Side-chain swaps in a nanobody against a Chitinophaga DUF3006 protein

The surface covered by the binder was a patch of beta strands and adjoining loops on a DUF3006 domain-containing protein from Chitinophaga. It carried many acidic side chains, a few basic ones and a small hydrophobic area. The binder was a nanobody (VHH) of 113 residues. All structures and effects on binding described here came from computation, not from experiment.

Target sequence: MEQFTLDFDLDGKGYIVVVTPQTMPDGTIYNARLEDLDIRFLPAEDGSLLPVSTTGADPRLLNAIATRILERVNAKNRGKDMGSIP

Starting binder sequence: DVQLVESGGGLVQPGGSLRLSCAASESLSSIKAIAWYRQGPGEQRELVAVIFSGGTIDYADSVKGRFTISRDNAKNMVYLLMSNLRPEDTAVYYCNRRKNDPWGQGTQVTVSS

A model of the two together, with the target as the first chain:
């Protein structure tokens, strides 16, 4: 499994997040590490990612990370079948 | 507030090596992540490598296998060892905790024939 780094801005603050995918029989879990937080994202049946590592983290930050994980993963997995028009 | 000062840049031939240093004004044990960024001529600043206090490390794809980031908490230093340098590695290199913190002066690396 190849880890990757997200480097983004949210509300004027920069974030560096190292994401480690972990492939399991039932789907891929994404372990996100940033400053003082370790967040585990589980795949949901609707294709979204659910944060399950308990934190006091801002929901907007959680959503920003989940969205960027999915964008990275979907571009890699569906590059030739990218749904610009379904 | 933490100050990070870059040094160790210079002129080097393609295929050569260079070690950059990032000196912290405060104890590294209080700094959770330090990253190296670079900005080439006419380019936007890009992340090159990151090291967390807990030991997590990652690299940009363009430098994987050639660059090594490390930290020495006793010396309050973070290093970037650059090997097998290429002309496209020519840039001003910066260390910072994250891209929205104030930037230092940087250190110029020039890889030239």
């Amino acid at each position: 499994m190849e880890q990757f780094t997200l480097d983004f801005d949210l509300d004027g603050k920069g974030y560096i997040v190292v994401v480690t995918p972990q492939t399991m029989p039932d789907g891929t879990i994404y372990n996100a590490r940033l400053e003082d937080l370790d967040i585990r994202f589980l795949p949901a049946e609707d294709g979204s990612l659910l944060p399950v590592s308990t934190t006091g983290a801002d929901p907007r930050l959680l959503n920003a990370i989940a969205t960027r994980i999915l964008e990275r993963v979907n571009a890699k997995n569906r590059g030739k079948d990218m749904g610009s028009i379904p | 507030d933490v100050q990070l000062v870059e040094s160790g840049g210079g002129l080097v031939q393609p295929g050569g090596s260079l070690r950059l240093s990032c000196a912290a004004s405060e104890s590294l044990s209080s700094i959770k992540a330090i990253a190296w960024y670079r900005q080439g001529p006419g380019e936007q600043r890009e992340l090159v490598a990151v090291i967390f206090s807990g030991g997590t490390i990652d690299y940009a794809d363009s430098v994987k296998g050639r660059f090594t980031i490390s930290r020495d908490n006793a010396k309050n230093m973070v290093y970037l060892l650059m090997s097998n340098l290429r002309p496209e590695d020519t840039a001003v290199y910066y260390c910072n905790r994250r891209k929205n913190d104030p930037w230092g002066q940087g250190t110029q690396v020039t890889v030239s024939s």

Residues are numbered sequentially along each chain, not by an antibody scheme. In the starting model, the binder's CDR2 lay over target Q3, T5, I16, V18, R33 and L34, its CDR3 met target D7 to D9, G12 to G14 and E35, and its CDR1 reached target E35 and D36. Each step made one or two swaps in the best binder so far, called the template, and was compared with it.

The first step combined I34->V in CDR1 with K99->R in CDR3, and the pair was predicted to enhance affinity. Binder position 34 had no steady contact with the target before or after. K99 had rested against target D7 and F8; arginine kept those contacts and added a salt bridge to D7 and a hydrogen bond to its backbone. A guanidinium group can donate several hydrogen bonds at once, which suits an acidic strand, although the gain could not be assigned to either swap alone. Both entered the template.

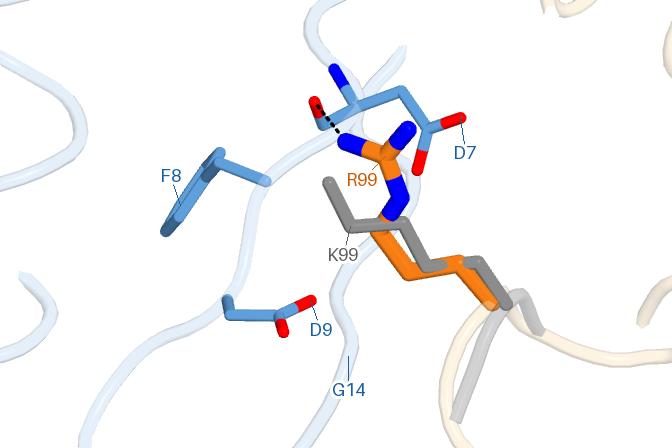
K99->R beside target D7, F8, D9 and G14, with the old side chain gray, the new one orange and target residues blue. In every panel, a dashed line is a polar contact in that particular model; the text goes by what most predictions agree on, which may be fewer bonds.

The next step examined N100->I in CDR3, and predicted binding was greatly diminished by it. N100 had hydrogen-bonded to target D9 and the backbones of G12 and G14 while lying against K13. The variant could not be placed reliably on the target. Isoleucine has no polar side-chain atoms, so the loss of those bonds was a likely cause. N100 stayed.

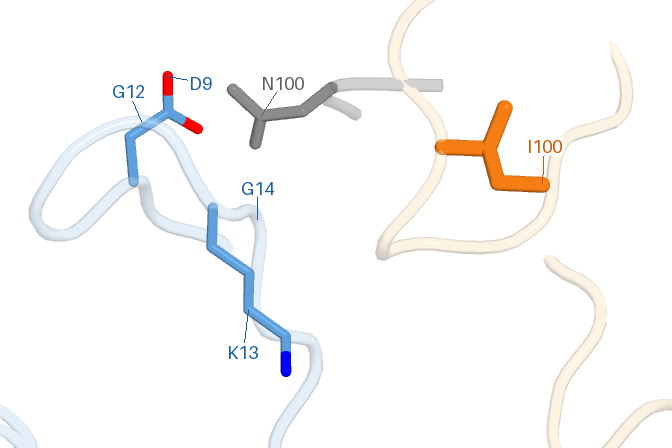
N100->I, laid onto the template's pose, near target D9, G12, K13 and G14.

In the G54->D variant, altered in CDR2, predicted recognition of the target was better. The glycine had made no steady contact, whereas aspartate formed a salt bridge with target R33. Binder T56 gave up its hydrogen bond to that arginine, and binder F52 gained contact with target E35. Replacing a neutral partner of the arginine with a charged one appeared to be a favorable exchange, and D54 joined the template.

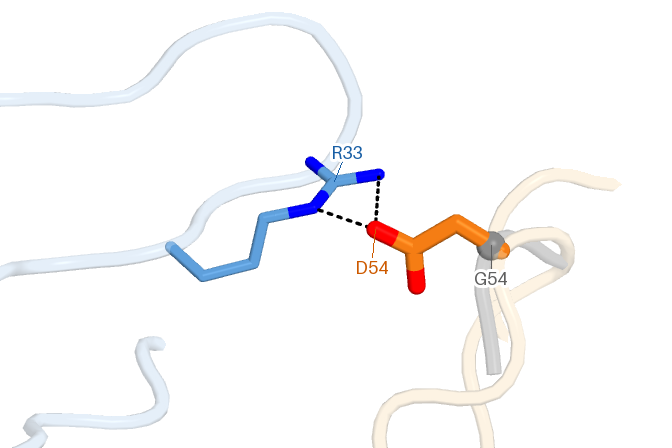
G54->D beside target R33.

With V50->E in CDR2 and R98->K in CDR3, the modelled hold on the target loosened sharply. V50 had touched target I16, while R98 had lain against target G14 and formed a salt bridge with E35. No dependable binding arrangement emerged for the variant. Glutamate may have put a charge against a hydrophobic side chain, and the shorter lysine may have reached E35 less well, but these effects were not separated. Neither swap was kept.

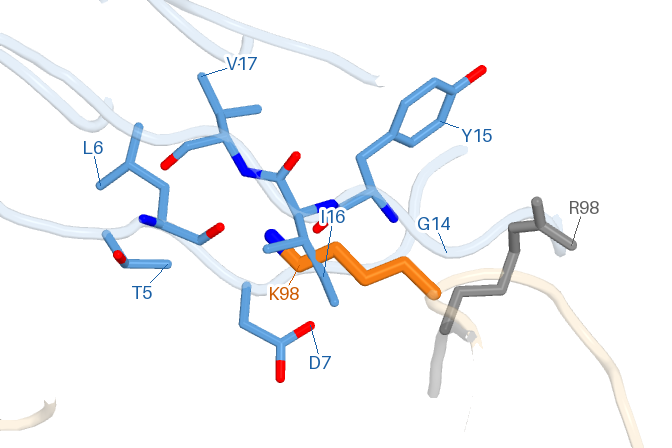
R98->K, laid onto the template's pose, near target T5 to D7 and G14 to V17.

With D58->L in CDR2 and N100->Y in CDR3, predicted affinity fell steeply. D58 had hydrogen-bonded to target Q3 and T5, including the T5 backbone, and N100 to target D9 and the G12 backbone. Again the position of the binder became uncertain. Leucine cannot make the bonds of aspartate, and tyrosine is much bulkier than asparagine, so either could have been responsible. The template was unchanged.

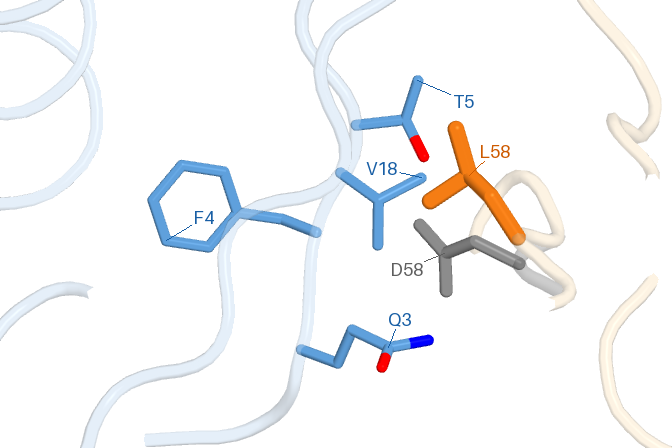
D58->L, laid onto the template's pose, near target Q3, F4, T5 and V18.

Once D101->L was introduced in CDR3, binding was expected to increase relative to the template. Neither side chain touched the target steadily. Elsewhere, binder K64 gained a hydrogen bond to the target Q3 backbone, and N100 gained contact with target G14. Removing a negative charge from a binder facing an acidic surface may have helped, as might a shift in the loop, but no direct contact explained the result. L101 was carried forward.

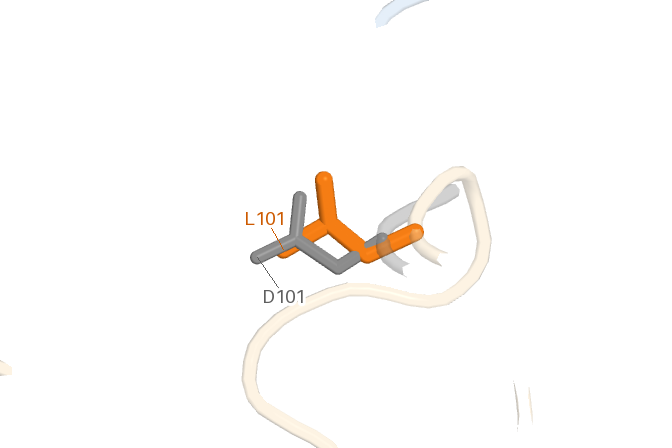
D101->L, with no target residue close enough to be drawn.

The swap F52->Y in CDR2 was predicted to be a strongly affinity-reducing change. F52 had nestled against target V18, R33, L34 and E35. Tyrosine kept the first three, lost E35 and made hydrogen bonds to the backbones of target I16 and R33. New hydrogen bonds need not be a net gain, since a hydroxyl must shed water to make them, and the larger ring may have fitted the site less well. F52 was retained.

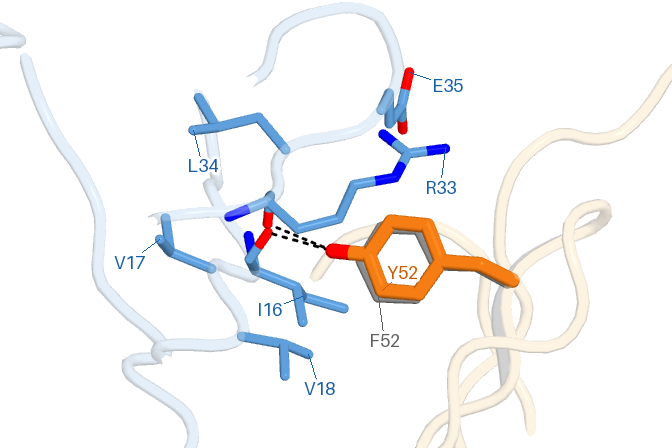
F52->Y among target I16, V17, V18, R33, L34 and E35.

When R99->Q was examined in CDR3, computed binding was severely diminished. In the template, R99 formed salt bridges with target D7 and D9, hydrogen-bonded to the D7 backbone and lay against F8. Glutamine lost all of these, instead touching target K13 and making a backbone-to-backbone hydrogen bond with G14. Binder K64 and N100 also lost hydrogen bonds to the target backbone. A shorter, neutral side chain seemed unable to hold the loop at the acidic strand, and the swap was dropped.

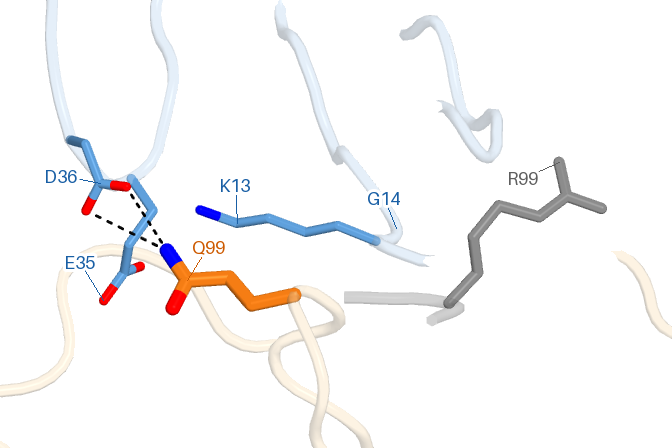
R99->Q, with the template laid onto the new pose, near target K13, G14, E35 and D36.

In the F52->W variant, predicted recognition was much poorer. Tryptophan kept the contacts of phenylalanine with target V18, L34 and E35, but exchanged R33 for I16. The indole is wider than a phenyl ring and probably could not occupy the same space. The template kept phenylalanine.

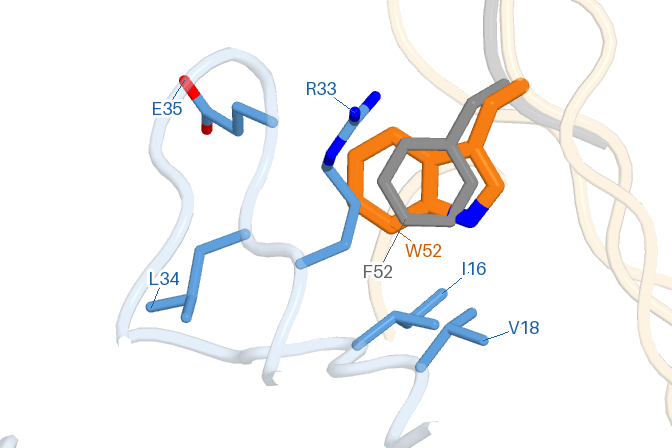
F52->W among target I16, V18, R33, L34 and E35.

With R98->Y in CDR3, the computed hold on the target weakened greatly. Arginine had contacted target G14 and paired with E35, while the tyrosine variant gave no trustworthy model of the complex. An uncharged ring cannot form that salt bridge, which plausibly accounted for the loss. R98 remained.

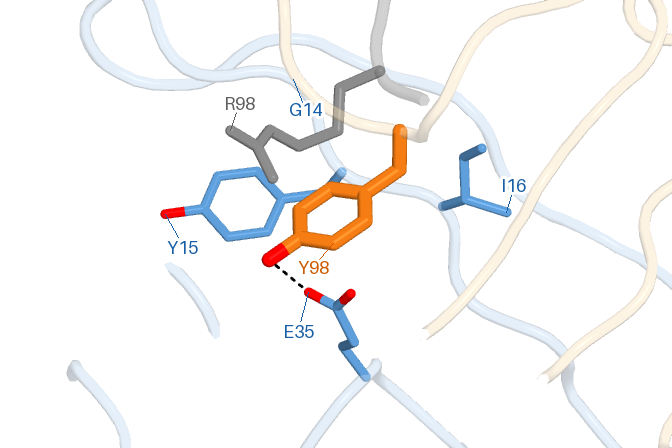
R98->Y near target G14, Y15, I16 and E35.

With I57->P in CDR2, predicted affinity dropped sharply. The backbone hydrogen bond from this position to target Q3 survived, but binder L47 lost contact with target I16, and binder T56 with target V18. Proline restricts the backbone and may have distorted the strand carrying the neighboring contact residues. The swap was set aside.

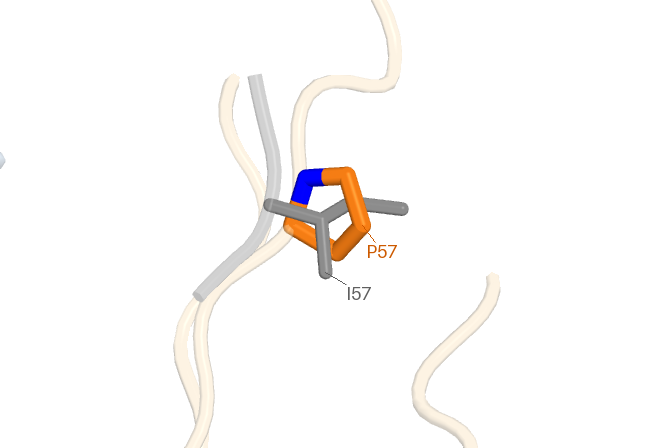
I57->P, with no target residue close enough to be drawn.

After A33->V in CDR1, binding was expected to rise above that of the template. Alanine had made no steady contact, and valine reached target E35. Its two extra methyl groups probably filled a small space beside the glutamate without disturbing the surrounding charge pairs. V33 became part of the template.

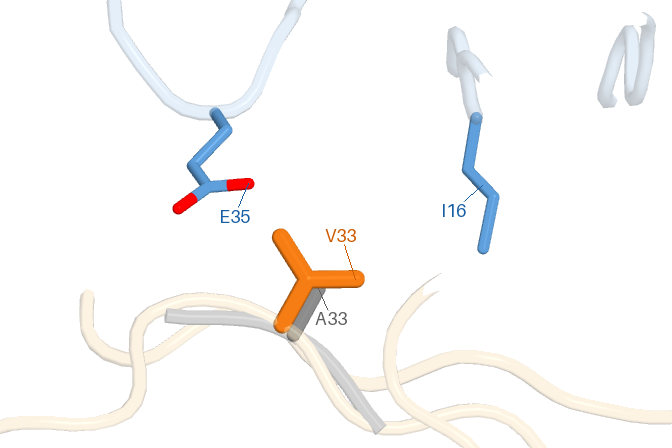
A33->V beside target I16 and E35.

The swap R97->D in CDR3 was computed to reduce affinity greatly. R97 had only grazed target I16, and aspartate made no steady contact. The effects lay elsewhere: binder R98 gained salt bridges to target D7 and D9 and a contact with I16, while binder V33 lost target E35 and framework L47 lost target D7 and I16. Reversing a charge near an acidic surface may have rearranged the interface, and the new salt bridges did not compensate. R97 was kept.

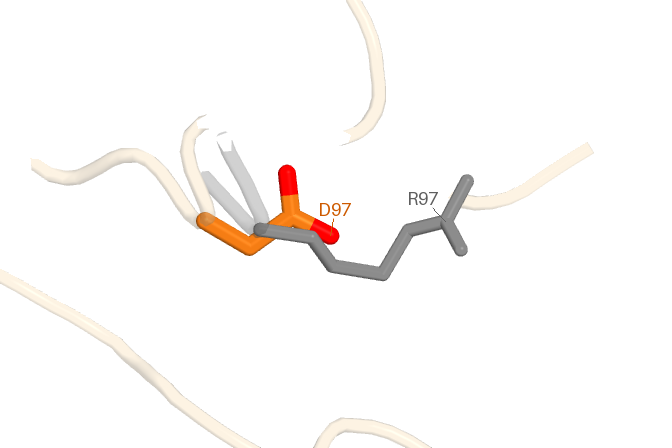
R97->D, with no target residue close enough to be drawn.

The swap F52->W was then examined in the template containing V33, and predicted binding was diminished, though less severely than before. This time tryptophan kept target V18, R33 and L34, and exchanged E35 for I16. Binder L47 and V50 lost their contacts with I16, and binder K32 lost its salt bridge to target D36. Several contacts were gained, including a salt bridge from R99 to target D7, but the large ring seemed to displace useful neighbors. F52 again stayed.

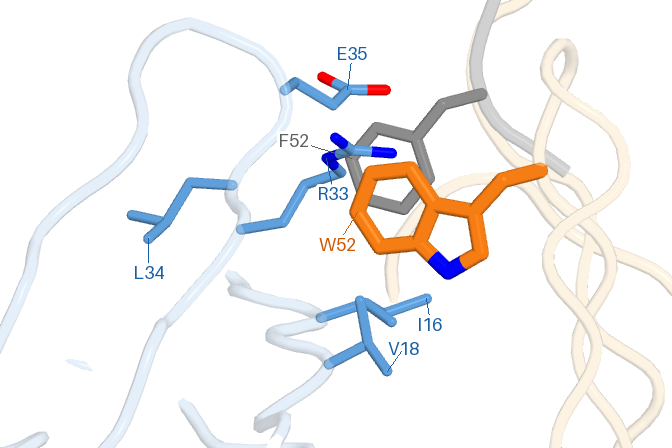
F52->W in the V33 template, among target I16, V18, R33, L34 and E35.

In the R99->L variant, modelled recognition was far poorer. The arginine's contacts along target D7, F8 and D9, including its salt bridge to D9, gave way to a faint contact with G14. Binder R98 also lost its salt bridge to target E35, and V33 and L47 lost contacts. Together with the glutamine result, this suggested that the position needed a long, positively charged side chain. The template stood.

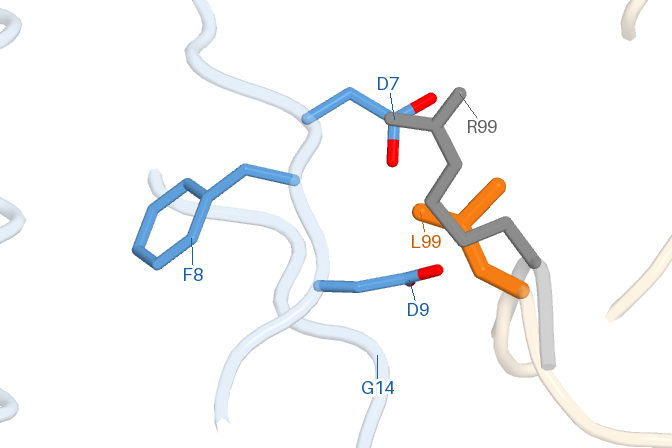
R99->L near target D7, F8, D9 and G14.

With V33->R in CDR1, the predicted hold on the target slackened markedly. Valine had simply touched target E35. Arginine formed a salt bridge with it and reached target I16, but the neighboring binder K32 lost its salt bridge to target D36. Since binder R98 already paired with E35 in the template, another large cation may have crowded a site better suited to a compact residue. V33 was retained.

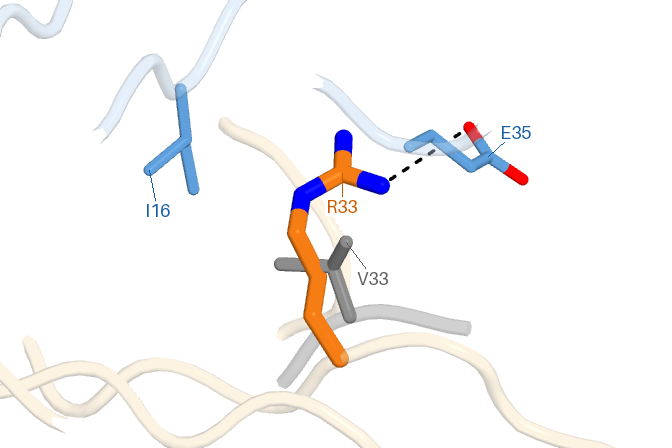
Binder V33->R beside target I16 and E35.

With R98->Y made in the current template, computed affinity again fell steeply. This time the complex could be interpreted: tyrosine lay along target G14, Y15 and I16, and a hydrogen bond to E35 replaced the salt bridge. Binder V33 lost contact with E35, and R99 lost its salt bridge to target D9. Touching more of the target apparently did not make up for the missing charge, and the swap was discarded.

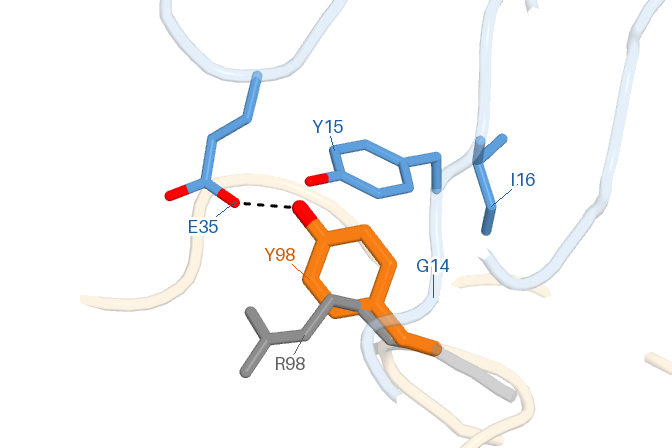
R98->Y in the V33 template, near target G14, Y15, I16 and E35.

Once K32->Y in CDR1 was combined with D58->G in CDR2, binding was expected to fall far below that of the template. Tyrosine still touched target E35 but lacked the salt bridge to D36. Glycine lost the hydrogen bonds to target Q3 and T5 and only brushed that strand, and binder I57 lost its backbone bond to Q3. A new salt bridge from binder D61 to target R72 hinted at a shifted binder. The loss could not be divided between the swaps, and neither was adopted.

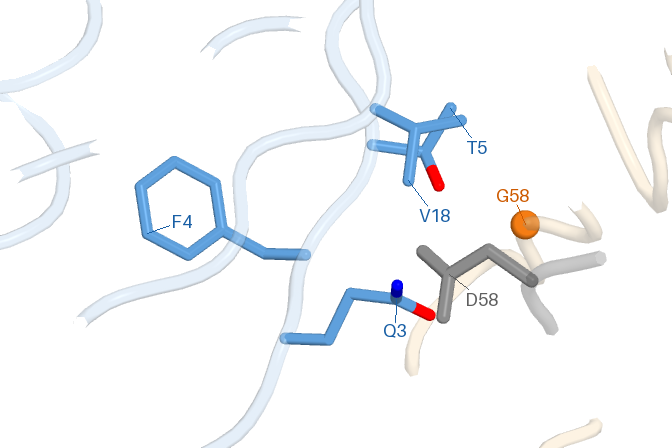
D58->G near target Q3, F4, T5 and V18.

The swap N100->Y, now made alone in CDR3, was predicted to be strongly affinity-reducing. Asparagine had lain against target K13 and hydrogen-bonded to the G14 backbone, whereas tyrosine merely skimmed G12, K13 and G14. Its neighbor R99 gained a salt bridge to target D7 but lost the one to D9, the bond to the D7 backbone and the contact with F8. As with isoleucine, the result suggested that this turn of the target suited a small polar side chain. N100 stayed.

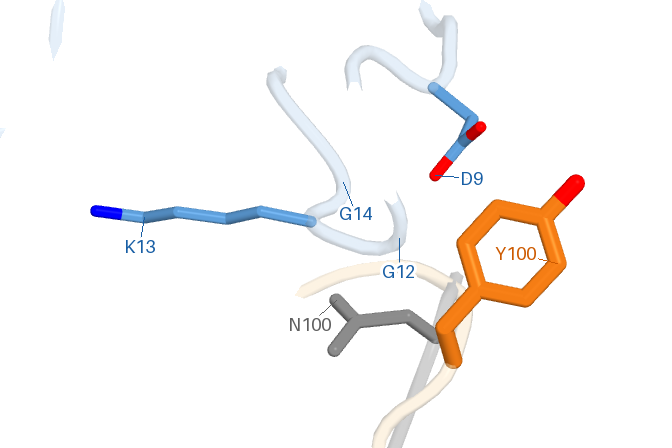
N100->Y near target D9, G12, K13 and G14.

The best design overall was the template carrying A33->V, I34->V, G54->D, K99->R and D101->L. It was predicted to bind far better than the starting nanobody, and its interface was modelled with confidence.

Final binder sequence: DVQLVESGGGLVQPGGSLRLSCAASESLSSIKVVAWYRQGPGEQRELVAVIFSDGTIDYADSVKGRFTISRDNAKNMVYLLMSNLRPEDTAVYYCNRRRNLPWGQGTQVTVSS

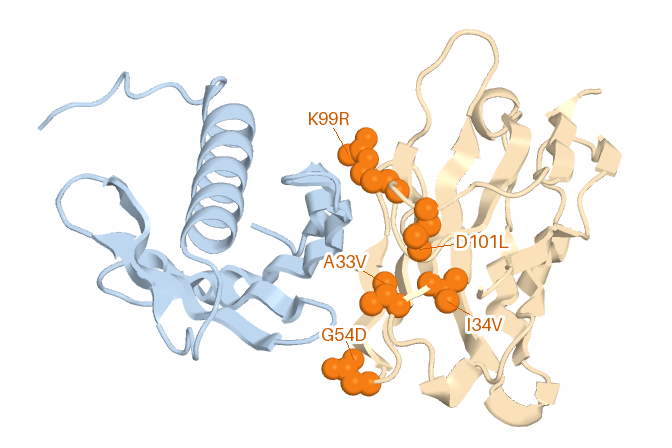
The final complex, with the target pale blue, the binder pale orange and the side chains that differ from the start as orange spheres.

The predictions favored a binder that answered each charged part of this target with a well-placed partner: arginine at 99 for target D7 and D9, arginine at 98 for target E35, and aspartate at 54 for target R33. They favored phenylalanine at 52 against target V18 and L34, a compact valine at 33 beside target E35, and asparagine at 100 against the turn from target G12 to G14. Away from direct contact, leucine was preferred to aspartate at 101. Binder K32 facing target D36, V50 on target I16 and D58 bonding to target Q3 and T5 also appeared worth preserving, although they were changed only in pairs of swaps.

The predictions disfavored larger rings at 52, hydrophobic or bulky residues at 100, loss of the positive charge at 98 or 99, aspartate at 97, arginine at 33 and proline at 57. On this surface, a new hydrogen bond or salt bridge tended to be favored only when the main contacts around it stayed in place.